The starting design is a nanobody modelled against a pseudouridine synthase RsuA/RluA-like domain-containing protein from Candidatus Magasanikbacteria. All structures and binding outcomes here come from computation, and none has been measured.

Target sequence: MTARALAPELIDRADDFIVINKPAGLLVHPADSSPDEWTLVDWLKEKFPEVADVGDDPTVRPGIVHRLDRDASGLLVVALTQPSFEHLKNQFQSREIEKEYLVLVHGRVERDFGEITLPISRAAHGGRMAAHAIGTADANEAHTEFSVERRFTNATLLRVRIHTGRTHQIRVHLFSMQHPVVGDELYTAKKIGKAFPVAPRLFLHAARLAFTDTQGVRRDYAAPLPPVLSEYLLQLKAVI

Starting nanobody: EVQLVESGGGLVQAGGSLRLSCVASGIIIEFFWMAWYRQPPGNERDWVATIFFWTINYADSVKGRFTVSRDNAKNTLYLQMNSLEPEDTATYYCWDDYKKIWGQGTLVTVSS

Predicted complex (target, then binder):
């Protein structure tokens, strides 16, 4: 049996970068645990062979300046030249990139807005990440901001901005607030009411991406929620 | 089924203002990509503006003069048009990107 290949949607193409909309379930680049799985890198090599020598580690992740979790969806920028790669990498490191997500979490988030700055490192077991007390040695800085878009009876839709891109950052930070992401199979809610609709996937979508290109032009892209997620929201009871 | 009903069009002098409404049913516009388009007489439909949650984009020809807003409680999309010019004369349409549904349109005529 052949594994099903997922393809991203091409949103925009410039001479030295592309912007894509990644589907949920597509890995960005190969992992040691699944070296033969079809990834975004495989698609890039087929559609944009000029990417092959771009990046810090082009044999593994050509053109890749940032990633999304396998089960997340949404916007990514990919560099097609080494100068563009370095330019974009510097913007990510200096926190000049705007990355905004739509995220549905379990429970009612009482504050209208907030931020989480708990450092993150790999947990001891299970492929998980963990958030730690501020000042914990060997944990990586992380910064997540959120605001409430809509409250439902047993869930809250958040607008989330990140200023760092740690592995599972949004999922771990929201879990640490006792509001795990709906559909998350690693960072799970302890109680889910029997009438709560079963989530079709991880409700984590990179909805907006903004950066400055090598010509100095500010680029600003938006992606709608995948229909499966928009339709899921229709099943939820809104709080007036 | 999704229905979009535009209203608020009419005749206005250059320099004037008009506010268009698009009342939606069968869809919760808050969760979907919505847009305004316009069709000038004898021409094709042109994109005017898009709204999706907090993201709003405008065509260059209307930036600074037109404002999109949304009232989620009334499930209504608005287009506030200021500093109107004769070139803004068109039938204005609301668009739902999810089901690919147009409204019936509302005519705006800007006299010089």
């Amino acid at each position: 049996m052949t594994a099903r290949a997922l393809a991203p949607e091409l949103i925009d193409r410039a001479d030295d970068f592309i912007v894509i909309n990644k589907p949920a379930g597509l890995l960005v680049h190969p992992a040691d645990s699944s070296p033969d799985e079809w990834t975004l890198v495989d698609w890039l090599k087929e559609k944009f062979p000029e990417v092959a020598d771009v990046g810090d580690d082009p044999t593994v992740r050509p053109g890749i300046v940032h990633r999304l979790d396998r089960d997340a969806s949404g916007l990514l920028v990919v560099a097609l030249t080494q100068p563009s790669f370095e330019h974009l990498k510097n913007q990510f490191q200096s926190r000049e990139i705007e990355k905004e997500y739509l995220v549905l979490v379990h429970g009612r988030v009482e504050r209208d807005f907030g931020e989480i700055t708990l450092p993150i490192s790999r947990a001891a077991h299970g492929g998980r990440m963990a958030a730690h007390a501020i000042g914990t040695a060997d944990a990586n800085e992380a910064h997540t901001e959120f605001s409430v878009e809509r409250r439902f009876t047993n869930a809250t839709l958040l607008r989330v901005r990140i200023h760092t891109g740690r592995t599972h950052q949004i999922r771990v930070h929201l879990f640490s607030m006792q509001h795990p992401v709906v559909g998350d199979e690693l960072y799970t809610a302890k109680k889910i009411g029997k009438a709560f609709p079963v989530a079709p996937r991880l409700f984590l979508h990179a909805a907006r991406l903004a950066f400055t290109d090598t010509q100095g032009v500010r680029r600003d892209y938006a992606a709608p929620l995948p229909p499966v997620l928009s339709e899921y929201l229709l099943q939820l009871k809104a709080v007036i | 089924e999704v229905q979009l009903v535009e209203s608020g069009g009419g005749l206005v002098q250059a320099g004037g203002s008009l506010r268009l409404s698009c009342v939606a049913s069968g869809i919760i516009i808050e969760f979907f990509w919505m847009a305004w388009y316009r069709q000038p007489p004898g021409n094709e439909r042109d994109w005017v503006a898009t709204i999706f949650f907090w993201t709003i984009n405008y065509a260059d020809s209307v930036k600074g003069r037109f404002t999109v807003s949304r009232d989620n409680a009334k499930n209504t999309l608005y287009l506030q048009m200021n500093s109107l010019e004769p070139e803004d004369t068109a039938t204005y349409y609301c668009w739902d990107d999810y089901k690919k549904i147009w409204g019936q349109g509302t005519l705006v005529t800007v006299s010089s």

Residues are numbered sequentially along each chain, without an antibody numbering scheme. The binder's CDR2 loop lays F52, F53 and W54 over the target's strands around L102 and the neighboring loop at P224 and L225. From CDR1, I28, F31 and F32 meet the target's helix around L234, while E30 forms a salt bridge with target R150. Y98 in CDR3 reaches target E231. This design is the first lead.

## Round 1: position 53

The first substitution is F to M at position 53, where the phenylalanine rests against the target's L102, L157 and L225. Predicted affinity is far lower, and the lead is unchanged. The model finds no reliable placement for the variant. Methionine is also hydrophobic, but a flexible chain may be a poor replacement for a broad, rigid ring.

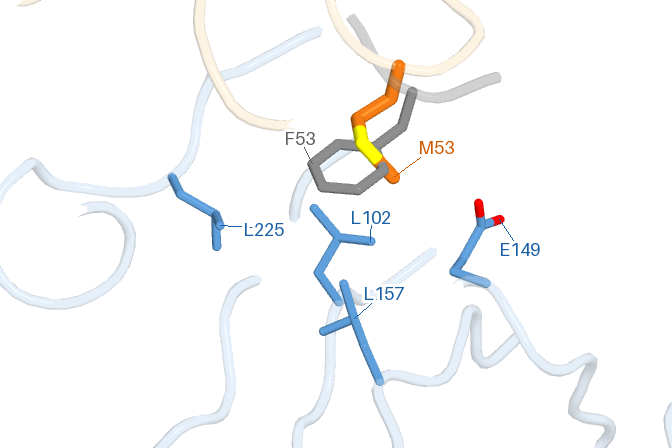
F to M at position 53 near target L102, E149, L157 and L225, with the old side chain gray, the new one orange and target residues blue. Throughout, dashed lines are the polar contacts of just the one model drawn; the discussion ignores those that don't recur across predictions.

## Round 2: position 57

Next comes N to M at position 57, a CDR2 residue with no consistent hold on the target. The variant outperforms the start in silico and becomes the current lead. The methionine makes no lasting contact either, so the contacts leave this gain unexplained.

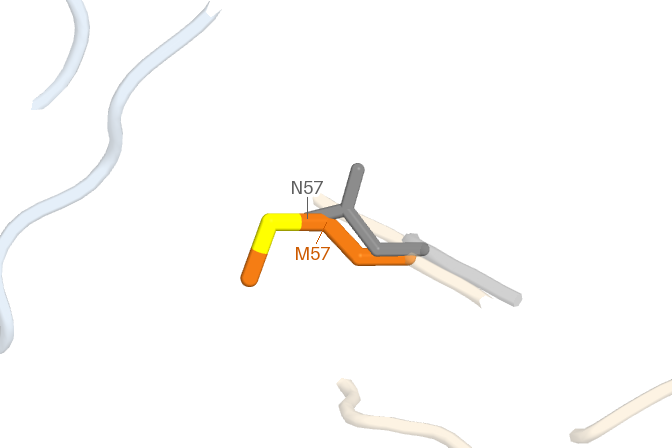
N to M at position 57, with no target residue near enough to draw.

## Round 3: position 98

This round tries Y to N at position 98. In the current lead, the tyrosine lies against target P227 and E231 and hydrogen-bonds to the latter. The substitution is computed to be unfavorable and is dropped. Asparagine keeps the hydrogen bond, and binder K99 gains a salt bridge to target E231, but the ring's packing is gone. Polar contacts apparently do not make up for it.

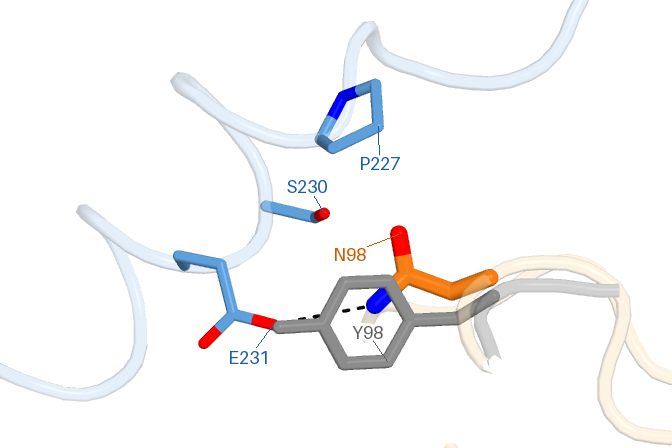
Y to N at position 98, with target P227, S230 and E231.

## Round 4: position 28

The substitution is I to D at position 28, where the isoleucine touches L234 on the target's helix. Predicted affinity is much higher, making this the current lead.

Aspartate still touches target L234 and now also meets K237, forming a salt bridge. Binder E30 pairs with the same lysine, F31 leans against it, and M57 reaches target A222. The likely lesson is that an acidic side chain suits this edge of the hydrophobic patch, where a positive charge is available.

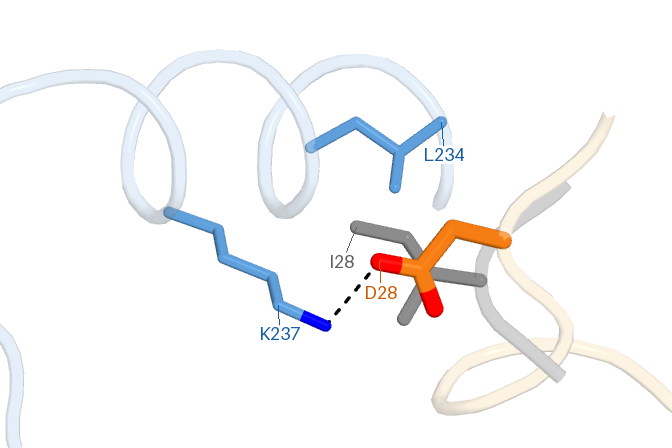
I to D at position 28, with target L234 and K237.

## Round 5: position 98

Here the change is Y to V at position 98, replacing the ring that contacts target P227 and E231. By the model, the variant is less likely to bind, so tyrosine stays. Valine touches P227 but loses E231 entirely. Together with round 3, this suggests that tyrosine is useful because it supplies both packing and a hydrogen bond.

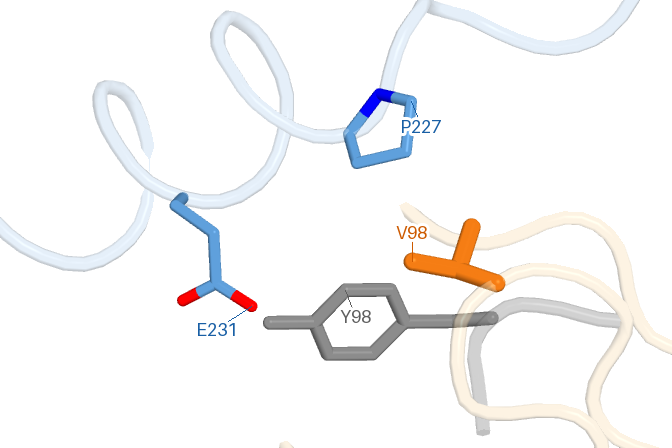
Y to V at position 98, with target P227 and E231.

## Round 6: position 52

F to M at position 52 alters a residue nestled against the target's L102, P224 and L225. It underperforms the current lead in silico and is set aside. Methionine retains only P224, and binder T55 and M57 both lose target A222. The ring may help seat the whole loop.

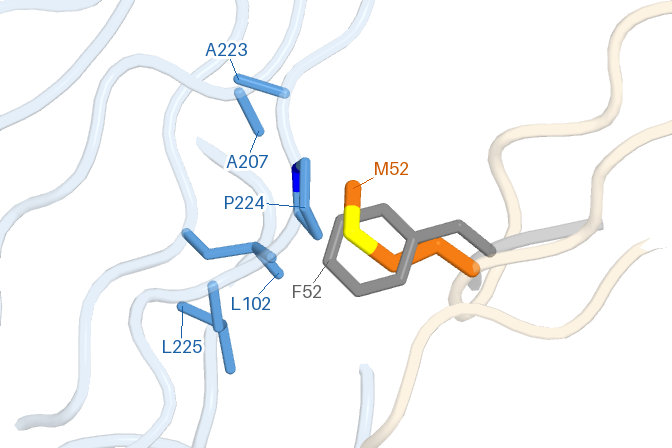
F to M at position 52, with target L102, A207, A223, P224 and L225.

## Round 7: position 53

The next variant carries F to L at position 53. In the current lead, this phenylalanine contacts target L102, E149, L157 and L225. Predicted affinity is lower, and the lead stands. Leucine reaches only L102, while binder W54 loses its packing with target E100, and binder T55 and M57 leave target A222. Leucine is probably too short to span this surface.

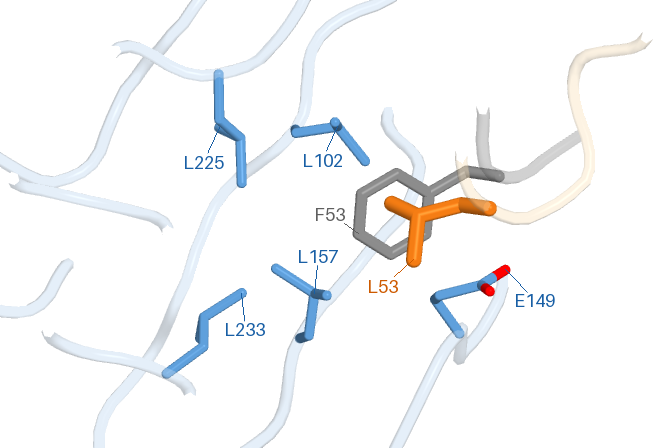
F to L at position 53, with target L102, E149, L157, L225 and L233.

## Round 8: position 52

F to Y at position 52 adds a hydroxyl to the ring beside target L102, P224 and L225. This is computed to be strongly unfavorable and is not kept. No dependable binding pose emerges, so there are no new contacts to inspect. Plausibly, this nonpolar spot offers the hydroxyl neither room nor a partner.

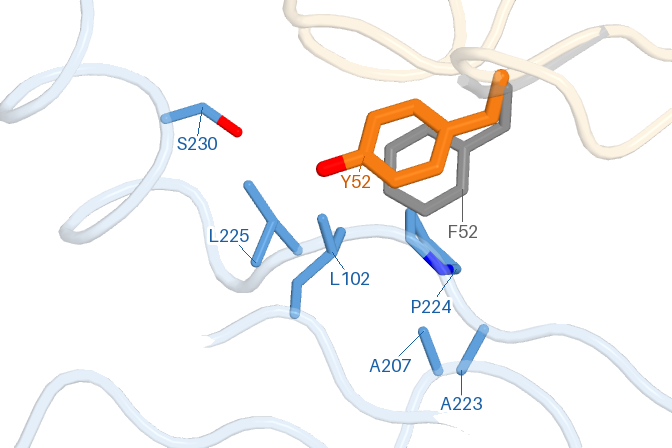
F to Y at position 52, overlaid on the earlier design's pose, with target L102, A207, A223, P224, L225 and S230.

## Round 9: positions 53 and 55

Two substitutions arrive together: F to S at position 53 and T to A at position 55. The phenylalanine covers target L102, E149, L157 and L225, and the threonine touches target A222. The pair is far less likely to bind, by the model, and both are discarded. The binder's placement becomes uncertain. Losing the ring fits the earlier results at 53, but the two effects cannot be separated.

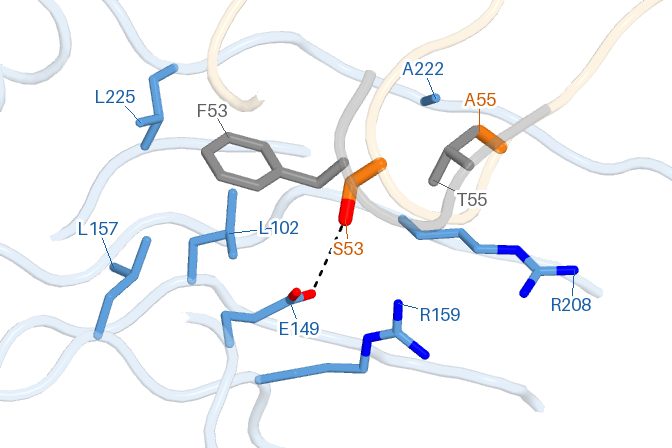
F to S at position 53 and T to A at position 55, with target L102, E149, L157, R159, R208, A222 and L225.

## Round 10: position 53

F to M at position 53 is now tried in the current lead, which carries D28 and M57. The ring again starts against target L102, E149, L157 and L225. The variant underperforms by a wide margin in silico and is dropped. Methionine only grazes L102, E149 and L157, and binder W54, T55 and M57 lose the same contacts as in round 7. The gains elsewhere seem unable to compensate for the ring.

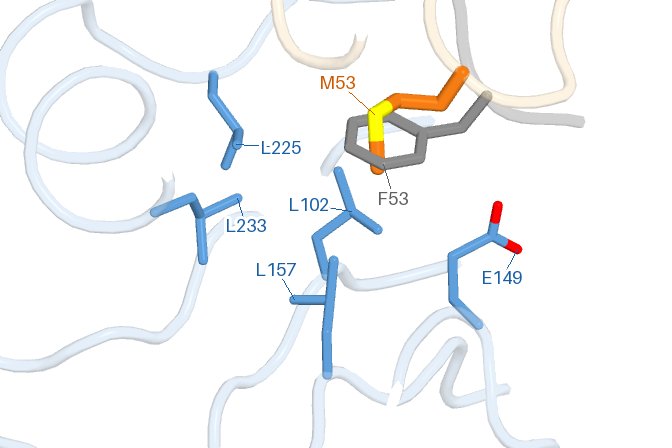
F to M at position 53, with target L102, E149, L157, L225 and L233.

## Round 11: positions 31 and 98

This round combines F to Y at position 31 with Y to V at position 98. F31 sits against target F152, L233, L234 and K237, with a backbone hydrogen bond to S230. Y98 contacts target P227 and E231. Predicted affinity is much lower, and neither substitution is kept.

Y31 keeps those contacts except K237, and binder D28 and E30 lose their salt bridges to that lysine. V98 touches only target P227, though binder K99 pairs with target E231. Valine alone cost less in round 5, so Y31 probably adds to the loss, perhaps by disturbing the pairing with K237.

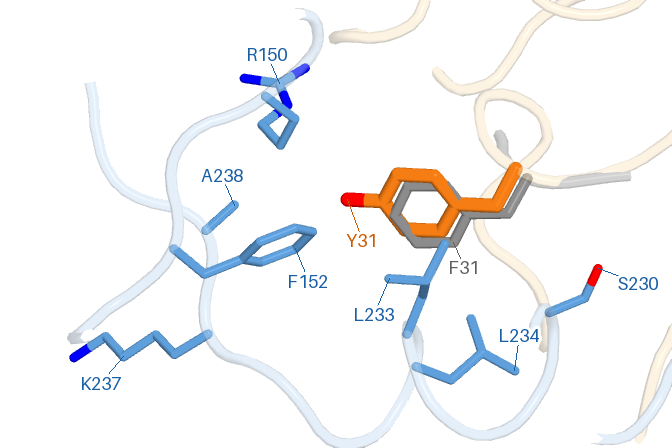
F to Y at position 31, with target R150, F152, S230, L233, L234, K237 and A238.

## Round 12: positions 33 and 55

The substitutions are W to Y at position 33 and T to I at position 55. The tryptophan lies along target A222, A223 and P224, and the threonine touches A222. The combination is computed to be favorable and becomes the current lead.

Y33 keeps only P224, while I55 reaches target A207 and R208 as well as A222. Binder M57 adds target D220 and Y221, and binder D97 meets target P224, although F31 loses its backbone hydrogen bond. Broader packing along the strands may explain the gain, but neither substitution can be credited alone.

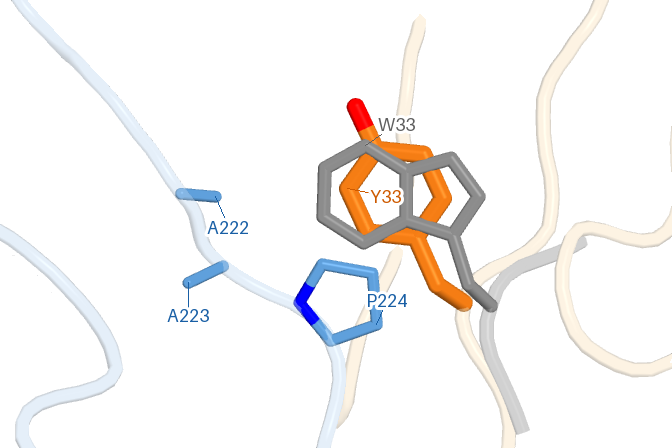
W to Y at position 33, with target A222, A223 and P224.

## Round 13: position 54

W to I at position 54 replaces a residue that hydrogen-bonds to target E100 and lies across E100, L102, E149 and R159. By the model, binding is much less likely, so tryptophan stays. Isoleucine retains only E149 and R159. Binder F31 regains its backbone hydrogen bond, but I55 loses target R208 and M57 loses target D220 and Y221. Tryptophan's wide ring and NH donor probably suit this mixed polar and nonpolar surface.

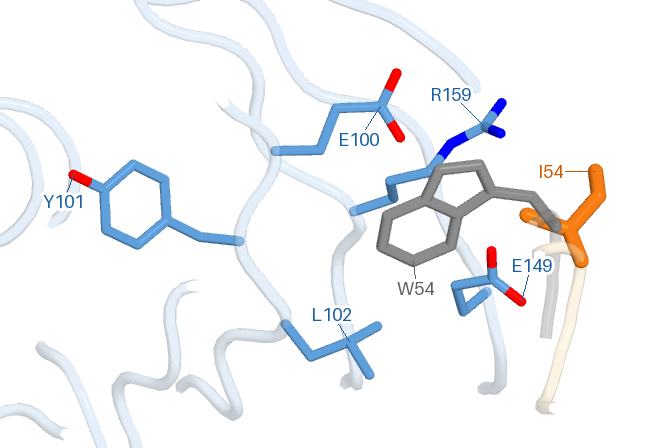
W to I at position 54, with target E100, Y101, L102, E149 and R159.

## Round 14: position 53

F to P at position 53 replaces the ring covering target L102, E149, L157 and L225. The variant heavily underperforms in silico and is not kept. Proline has no persistent target contact, and binder W54 gives up target E100 while picking up L157. Binder F31 gains contacts with target S230, and D28 loses its packing with target K237. Besides removing the ring, proline may distort the loop's backbone.

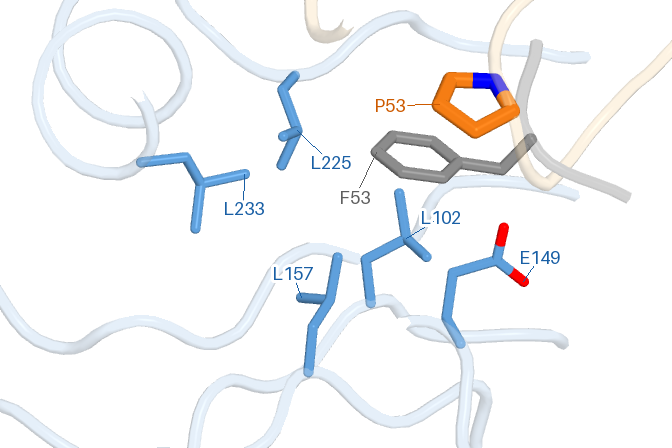
F to P at position 53, with target L102, E149, L157, L225 and L233.

## The resulting design

The best design is the lead from round 12, carrying D28, Y33, I55 and M57. Its predicted affinity is far higher than the start's, and its interface is modelled with confidence.

Final nanobody: EVQLVESGGGLVQAGGSLRLSCVASGIDIEFFYMAWYRQPPGNERDWVATIFFWIIMYADSVKGRFTVSRDNAKNTLYLQMNSLEPEDTATYYCWDDYKKIWGQGTLVTVSS

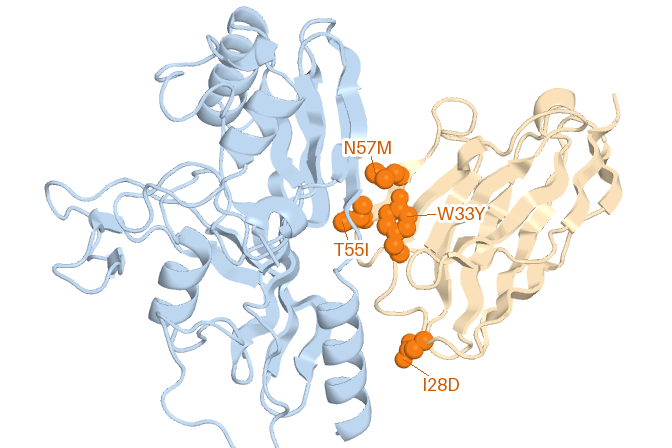
The whole final complex, with the target pale blue, the binder pale orange and side chains that differ from the start as orange spheres.

The predictions favor an aromatic core in CDR2: phenylalanines at 52 and 53 over the target's L102 and L225, and tryptophan at 54 bonding to target E100. In CDR1, they favor F31 against the target's helix, with acidic residues at 28 and 30 near target K237. Tyrosine at 98 offers both packing and a hydrogen bond to target E231. Hydrophobic side chains at 55 and 57 extend the interface around target A222, with I55 supported only in combination with Y33.

The predictions disfavor nonaromatic replacements at 52, 53, 54 and 98, even hydrophobic ones, and an added ring hydroxyl at 52 or, less certainly, at 31.